User: The target is a phage protein from Enterobacterales: MAKSPMKLMLRAWNKELKNPEWGMGNRKHRKACARDFAGASIETDADIPNQAEADDRLAEELTYWTD

The starting binder is a nanobody: EVQLVESGGGLVQPGGSLRLSCAASGFTDDNRAMYWVRQAPGKGLEWVATISWDGSDTYYVDSVKGRFTISRDNAKKSLYLQMNSLRAEDTAVYYCARVGVIEEPSTPEPRLRLYRGQGTLVTVSS

A model of the two together, with the target as the first chain:
């Protein structure tokens, strides 16, 4: 079964936001942020066919967040 | 040009109150969540509060629940943080933040970026 682009990006962002560098120890807060970030990711490009490509897309997006 | 500008920080005694403001300009949509993020001296970032695009949902880090209130006024493109019962541990630079799309002529696809302002310093000290 294929997972939706939104579900794939949510999984990627939820995993990334568990990294303590983000400072999001509150699970409910972290999941709210993941929904916002994943929604924004798929608004820019929803062509995300599998988890490996979602993870790559997240890594690419993070290179724009270092400033 | 997108811009976020925080204001309202200052020196306050423990138990005091401050109200932070953030003015947003240049963004082409209003349908994003907004955040307050703080950084205490020598420490990492802490995501303090989140508000949904329409203001209907709010989330707080446990250490500020009941003391801080996030709000927004979409007509004024403004975000607020009401901070009550301040403690020394709340001392930090406070940033407002939201995600946005990079509109770069040199890239073939829009890119997502987190935008934040310069920050406003809150010092809680006797």
């Amino acid at each position: 079964m294929a997972k939706s682009p939104m579900k794939l990006m949510l999984r990627a962002w939820n995993k990334e936001l568990k990294n303590p560098e983000w400072g999001m120890g509150n699970r409910k807060h972290r999941k709210a942020c993941a929904r916002d970030f994943a929604g924004a990711s798929i608004e820019t490009d929803a062509d995300i066919p599998n988890q490996a490509e979602a993870d790559d897309r997240l890594a690419e997006e993070l290179t724009y967040w270092t400033d | 040009e997108v811009q976020l500008v925080e204001s309202g920080g200052g020196l306050v005694q423990p138990g005091g109150s401050l109200r932070l403001s953030c003015a947003a300009s240049g963004f082409t949509d209003d349908n994003r969540a907004m955040y307050w993020v703080r950084q205490a001296p020598g420490k990492g970032l802490e995501w303090v509060a989140t508000i949904s695009w329409d203001g209907s949902d709010t989330y707080y880090v446990d250490s500020v629940k009941g003391r801080f209130t996030i709000s927004r006024d979409n007509a004024k493109k403004s975000l607020y943080l009401q901070m009550n019962s301040l403690r020394a541990e709340d001392t930090a630079v406070y940033y407002c933040a939201r995600v946005g799309v990079i509109e770069e002529p040199s890239t073939p696809e829009p890119r997502l970026r987190l935008y934040r302002g310069q920050g406003t310093l809150v010092t809680v000290s006797s």

What does the site look like?

Model: It is mostly helical. The target offers aromatic and nonpolar surface at Phe37, Ala40, Tyr64 and Trp65, among the acidic residues Asp36, Glu43, Asp45, Glu60 and Glu61. The nanobody meets it with all three CDR loops and part of its framework. Numbering is sequential along each chain and follows no antibody scheme. All structures and binding effects here are computed, not measured.

User: Take the start as the template, meaning the best design so far. What does glutamate in place of the binder's Arg32, in CDR1, do?

Model: It is expected to hurt. Arg32 forms salt bridges with target Asp36 and Glu43 and rests against Ala40. The variant cannot be placed reliably, so its contacts are unknown, but an acid facing two acids probably turns attraction into repulsion.

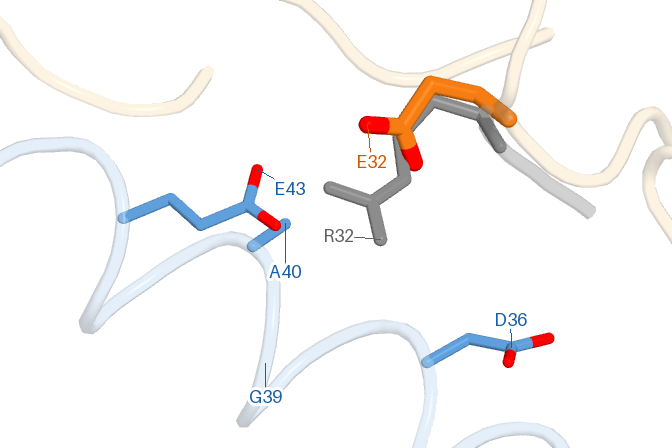
Glutamate in place of Arg32 near target Asp36 and Glu43, with the old side chain gray, the new one orange and target residues blue. Throughout, dashed lines are the polar contacts of just the one model drawn; only those that persist from model to model count as bonds in the text.

User: And threonine in place of Leu112, in CDR3?

Model: This variant ranks better and becomes the template. Leucine lies against target Ala40, Glu61 and Trp65. Threonine gives up the packing with Trp65 but keeps the backbone hydrogen bond to it, and adds side-chain hydrogen bonds to Glu61 and Trp65. A small hydroxyl-bearing residue seems to suit this partly polar spot.

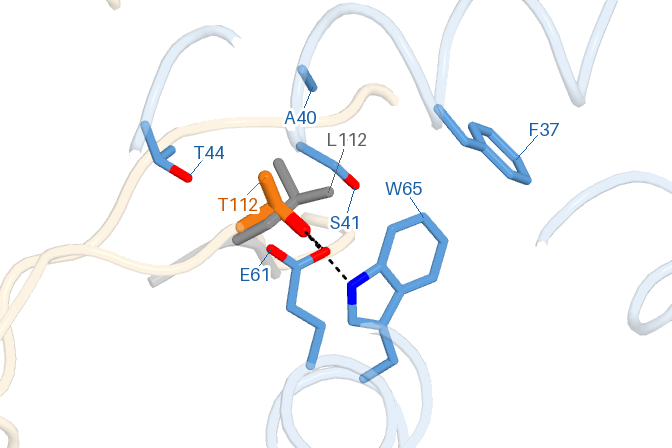
Threonine in place of Leu112, with target Ala40, Glu61 and Trp65.

User: What about tyrosine in place of the neighboring Arg111?

Model: It ranks about the same, so arginine stays. Both residues lean on target Tyr64, but tyrosine loses the salt bridge to Glu60. That bridge may be dispensable, or the ring's packing may compensate.

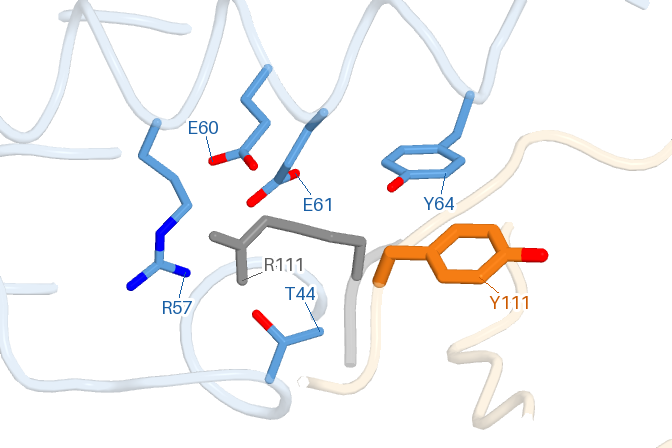
Tyrosine in place of Arg111, beside target Glu60 and Tyr64.

User: Histidine in place of Ala33 in CDR1, with leucine in place of Thr50 in CDR2?

Model: The pair is predicted to make little difference and is not kept. His33 retains alanine's contacts with target Asp36 and adds a hydrogen bond to the backbone of target Ala32. Leu50 trades a hydrogen bond to target His29 for packing against His29, Ala32 and Cys33. Gains and losses may cancel.

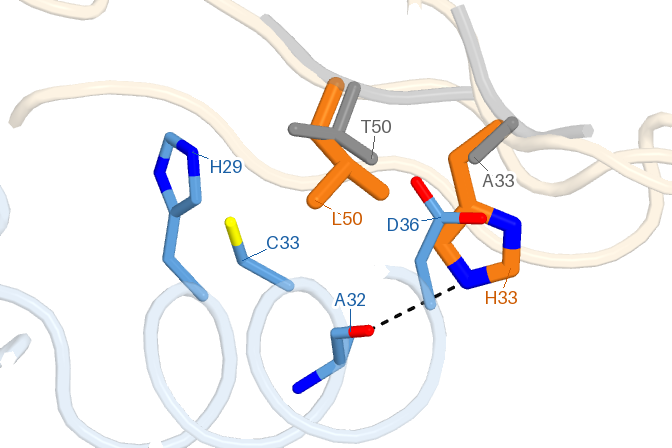
Histidine in place of Ala33 and leucine in place of Thr50, with target His29, Ala32, Cys33 and Asp36.

User: How about tryptophan in place of Arg111 and leucine in place of Thr112?

Model: Together they underperform in silico. Trp111 touches target Glu60 and Tyr64 but cannot form a salt bridge, while Leu112 loses the hydrogen bonds to target Glu61 and Trp65. Undoing the earlier threonine mutation probably contributes, though tryptophan's share is unknown.

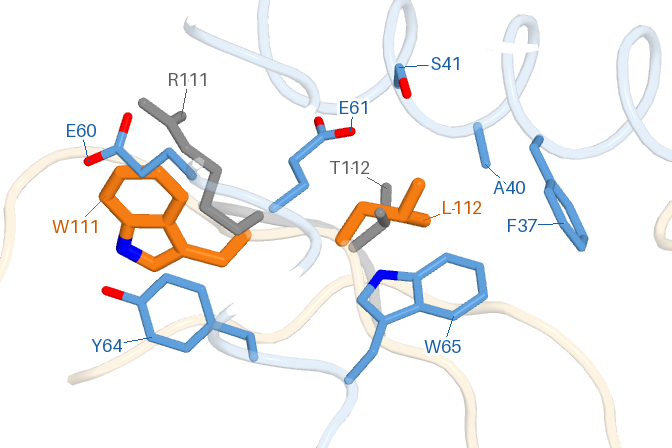
Tryptophan in place of Arg111 and leucine in place of Thr112, near target Glu60, Glu61, Tyr64 and Trp65.

User: Phenylalanine in place of Val99, in CDR3?

Model: This is predicted to weaken binding. Either side chain meets target Phe37, Ala40 and Trp65, but with phenylalanine, target Asp36 loses its salt bridge to binder Arg32 and its contacts with binder Ala33. The larger ring may push CDR1 out of position.

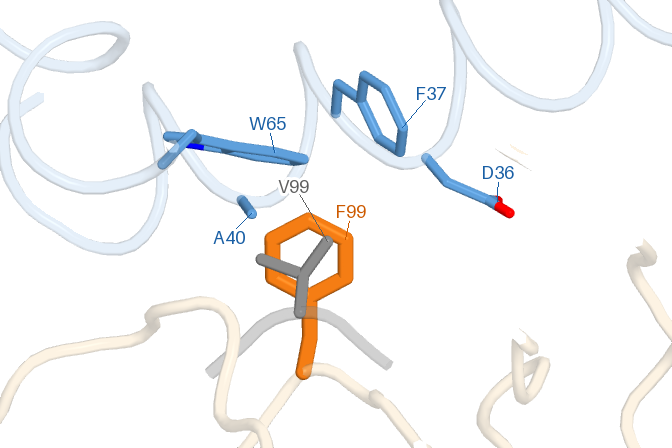
Phenylalanine in place of Val99, among target Asp36, Phe37, Ala40 and Trp65.

User: What happens with isoleucine in place of Tyr35, in CDR1?

Model: The variant ranks far worse. Tyrosine sits against target Cys33 and Phe37 and hydrogen bonds to Asp36. No dependable binding geometry emerges with isoleucine, plausibly because it has neither the ring's reach nor its hydroxyl.

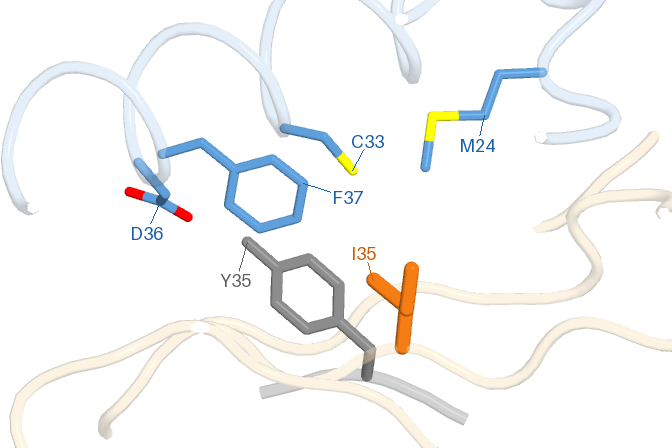
Isoleucine in place of Tyr35, with target Cys33, Asp36 and Phe37.

User: And lysine in place of Leu114, in CDR3?

Model: It is expected to hurt. Lysine, like leucine, contacts target Trp65. Elsewhere some contacts form and others break, including a hydrogen bond from framework Trp47 to the backbone of target Trp22. A flexible, charged chain may cover Trp65 less well than leucine does.

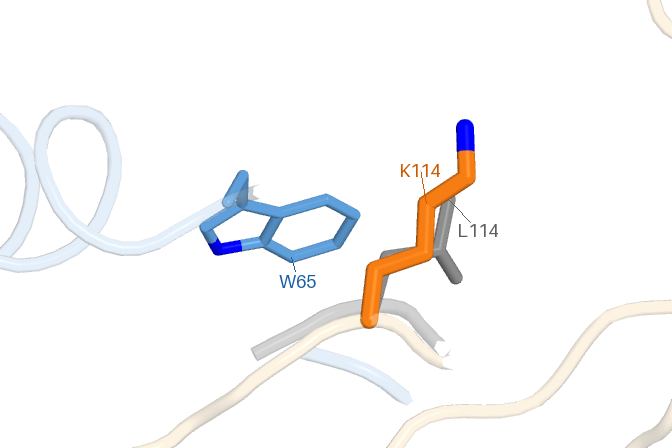
Lysine in place of Leu114, beside target Trp65.

User: What about asparagine in place of Asp30 in CDR1, with aspartate in place of Glu104 and lysine in place of Pro110 in CDR3?

Model: This variant outperforms the template in silico, and all three mutations carry forward. Lys110 replaces proline's packing against target Thr44 with a backbone hydrogen bond. Asn30 now grazes target Glu43, while position 104 has no stable contact before or after. Binder Arg111 gains a salt bridge to target Asp45, and Thr112 a backbone hydrogen bond to target Glu61. A freer loop and a more positive charge may suit this acidic site, but no single mutation can take the credit.

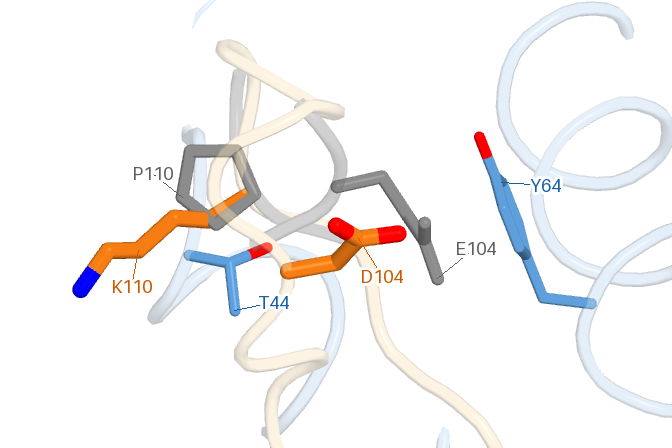
Lysine in place of Pro110 and aspartate in place of Glu104, with target Thr44 and Tyr64.

User: Serine in place of Arg32, with phenylalanine in place of both Tyr59, in CDR2, and Leu114?

Model: The combination ranks worse. Ser32 hydrogen bonds to target Asp36 but loses both of arginine's salt bridges. Phe59 keeps the contacts with target Lys28, His29 and Ala32, and Phe114 the one with target Trp65. The missing bridges are a plausible cause, although the effects cannot be separated.

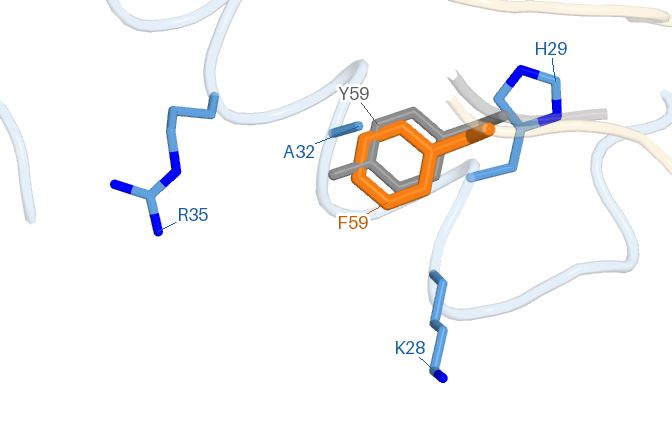
Phenylalanine in place of Tyr59, near target Lys28, His29 and Ala32.

User: In CDR3, how do glycine in place of Pro108 and arginine in place of Glu109 fare?

Model: They are predicted to strengthen binding, and both join the template. Glu109 holds a negative charge near target Asp45, whereas arginine only brushes that residue. Position 108 makes no lasting contact either way. Relief of repulsion is a reasonable explanation, though glycine's flexibility could also matter.

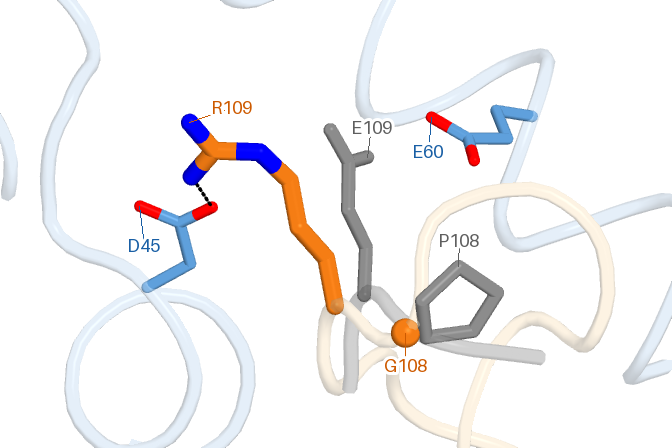
Glycine in place of Pro108 and arginine in place of Glu109, with target Asp45 and Glu60.

User: Tryptophan in place of Leu114?

Model: It ranks far worse. Tryptophan keeps the contact with target Trp65 and also reaches Phe37, so the contacts do not explain the drop. Its bulk may fit poorly.

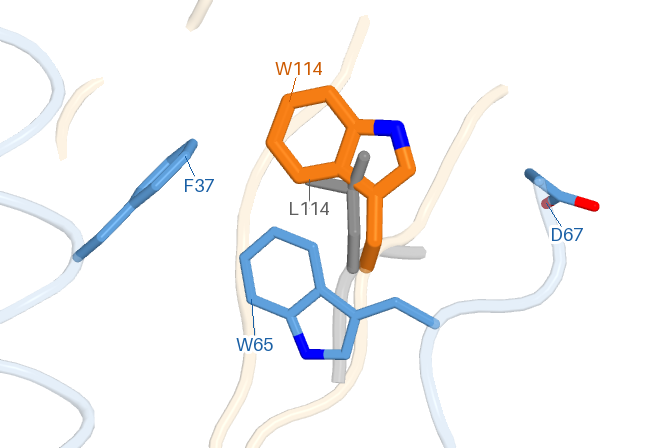
Tryptophan in place of Leu114, near target Phe37 and Trp65.

User: What about tyrosine in place of Arg113, also in CDR3, with isoleucine in place of Leu114?

Model: The pair is expected to hurt badly. Arg113 lies against target Tyr64, while tyrosine only skims Tyr64, Trp65 and Asp67. Ile114 still meets target Trp65, but binder Arg111 loses its salt bridge to target Asp45 and its packing with Arg57 and Glu60. Either mutation could be unsettling the loop.

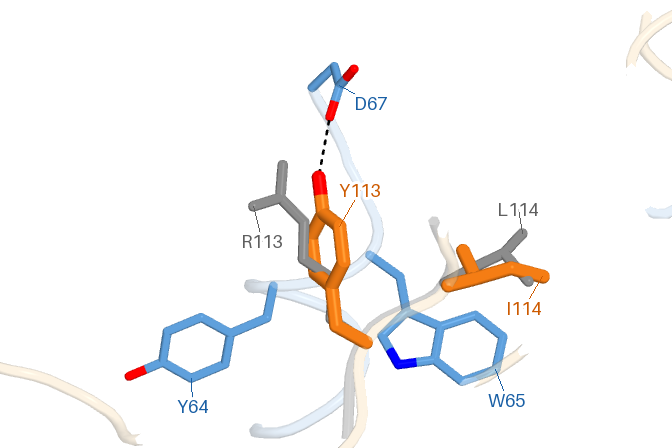
Tyrosine in place of Arg113 and isoleucine in place of Leu114, with target Tyr64, Trp65 and Asp67.

User: And leucine in place of Arg113, alone?

Model: That underperforms by a wide margin in silico. Packing against target Tyr64 gives way to glancing contact with Tyr64 and Trp65. Binder Ile102 also leaves Tyr64, and framework Trp47 loses hydrogen bonds to target Trp22 and Gly23. Arginine's length or charge may help seat the wider interface.

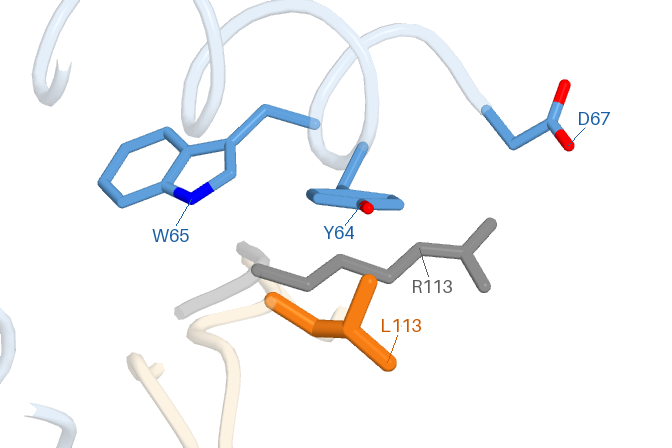
Leucine in place of Arg113, near target Tyr64 and Trp65.

User: Valine in place of both Arg32 and Thr112?

Model: This is predicted to weaken binding greatly. Val32 has no stable target contact, so the salt bridges to Asp36 and Glu43 vanish. Val112 keeps the backbone hydrogen bonds to target Glu61 and Trp65 but, lacking a hydroxyl, loses the side-chain ones. Both polar losses may contribute.

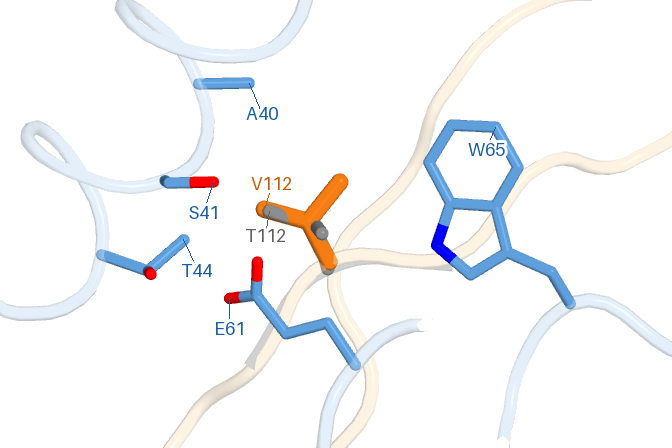
Valine in place of Thr112, with target Ala40, Glu61 and Trp65.

User: How does tyrosine in place of Leu114 do?

Model: It ranks worse. The contact with target Trp65 persists and a few form elsewhere, but binder Ile102 loses target Tyr64, and binder Arg111 its bridge to target Asp45. Accommodating the ring may shift CDR3.

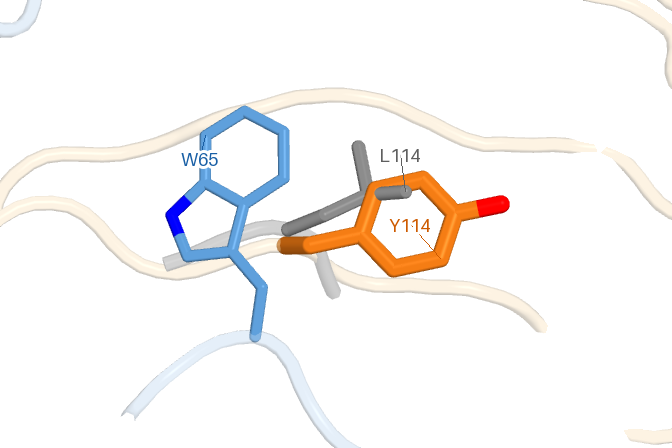
Tyrosine in place of Leu114, beside target Trp65.

User: And that same mutation with phenylalanine in place of Ile102, in CDR3?

Model: Together they rank far worse than the template. Positions 102 and 114 still touch target Tyr64 and Trp65 respectively, but Thr112 loses its backbone hydrogen bond to target Glu61. Since Tyr114 alone costs less, Phe102 appears to add a penalty, at least in this pairing.

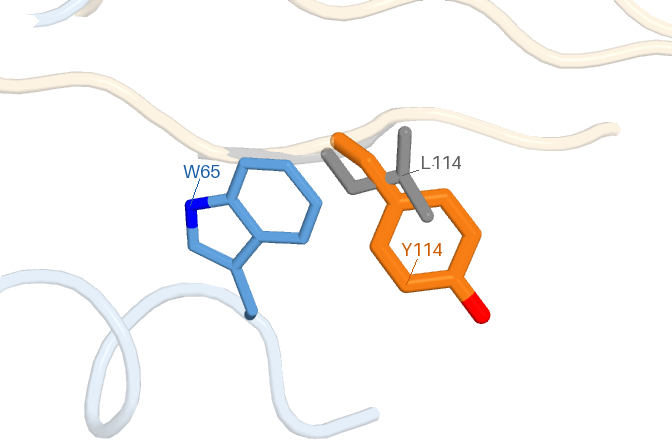
Tyrosine in place of Leu114 in the paired variant, with target Trp65.

User: Threonine in place of Asp104?

Model: The ranking is essentially unchanged, so aspartate stays. Threonine removes a negative charge near target Glu60 and adds contact with Tyr64. Both look favorable, so the contacts do not account for the tie.

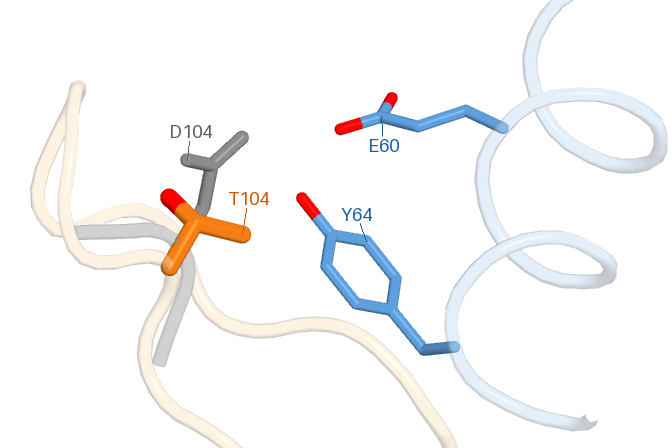
Threonine in place of Asp104, near target Glu60 and Tyr64.

User: What about phenylalanine in place of Tyr35, with glycine in place of Arg113?

Model: This variant underperforms severely in silico. Phe35 still meets target Cys33 and Phe37 but cannot hydrogen bond to Asp36. Gly113 has only faint contact with target Tyr64 and Trp65, and framework hydrogen bonds to target Trp22, Gly23 and Asn26 disappear. Replacing Arg113 can be very costly by itself, so the value of the Tyr35 hydroxyl remains uncertain.

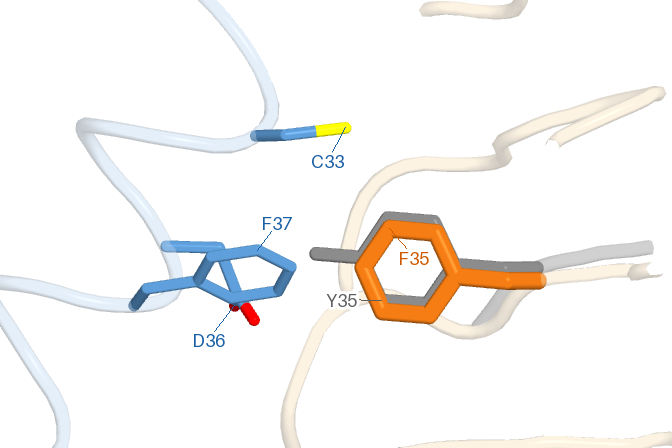
Phenylalanine in place of Tyr35, with target Cys33, Asp36 and Phe37.

User: Which design ranks best overall?

Model: The best is the current template: EVQLVESGGGLVQPGGSLRLSCAASGFTDNNRAMYWVRQAPGKGLEWVATISWDGSDTYYVDSVKGRFTISRDNAKKSLYLQMNSLRAEDTAVYYCARVGVIEDPSTGRKRTRLYRGQGTLVTVSS

It ranks far better than the start, and its interface is predicted with confidence. It carries asparagine in place of Asp30, aspartate in place of Glu104, glycine in place of Pro108, arginine in place of Glu109, lysine in place of Pro110 and threonine in place of Leu112.

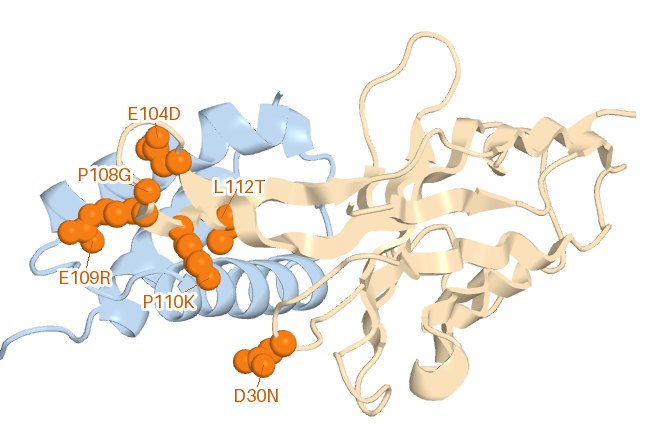
The whole final complex, with the target pale blue, the binder pale orange and side chains that differ from the start as orange spheres.

User: So what does this target want from a binder?

Model: The predictions favor charged and polar partners for its acids: Arg32 facing target Asp36 and Glu43, Tyr35 bonding to target Asp36 while covering Phe37, and Thr112 bonding to target Glu61 and Trp65. They also favor a more positive, proline-free stretch at binder positions 108 to 110, though that evidence comes from grouped mutations.

Against the target's aromatic residues, they prefer moderately sized aliphatic side chains at binder positions 99, 102 and 114, and arginine at 113. There is some latitude for threonine at 104 and tyrosine at 111.

They argue against acidic side chains facing target Asp36 or Asp45, against replacing binder Tyr35 or Arg113, and against lysine at 114. Aromatic rings at 99, 114 and probably 102 are also disfavored, even when they keep every local contact.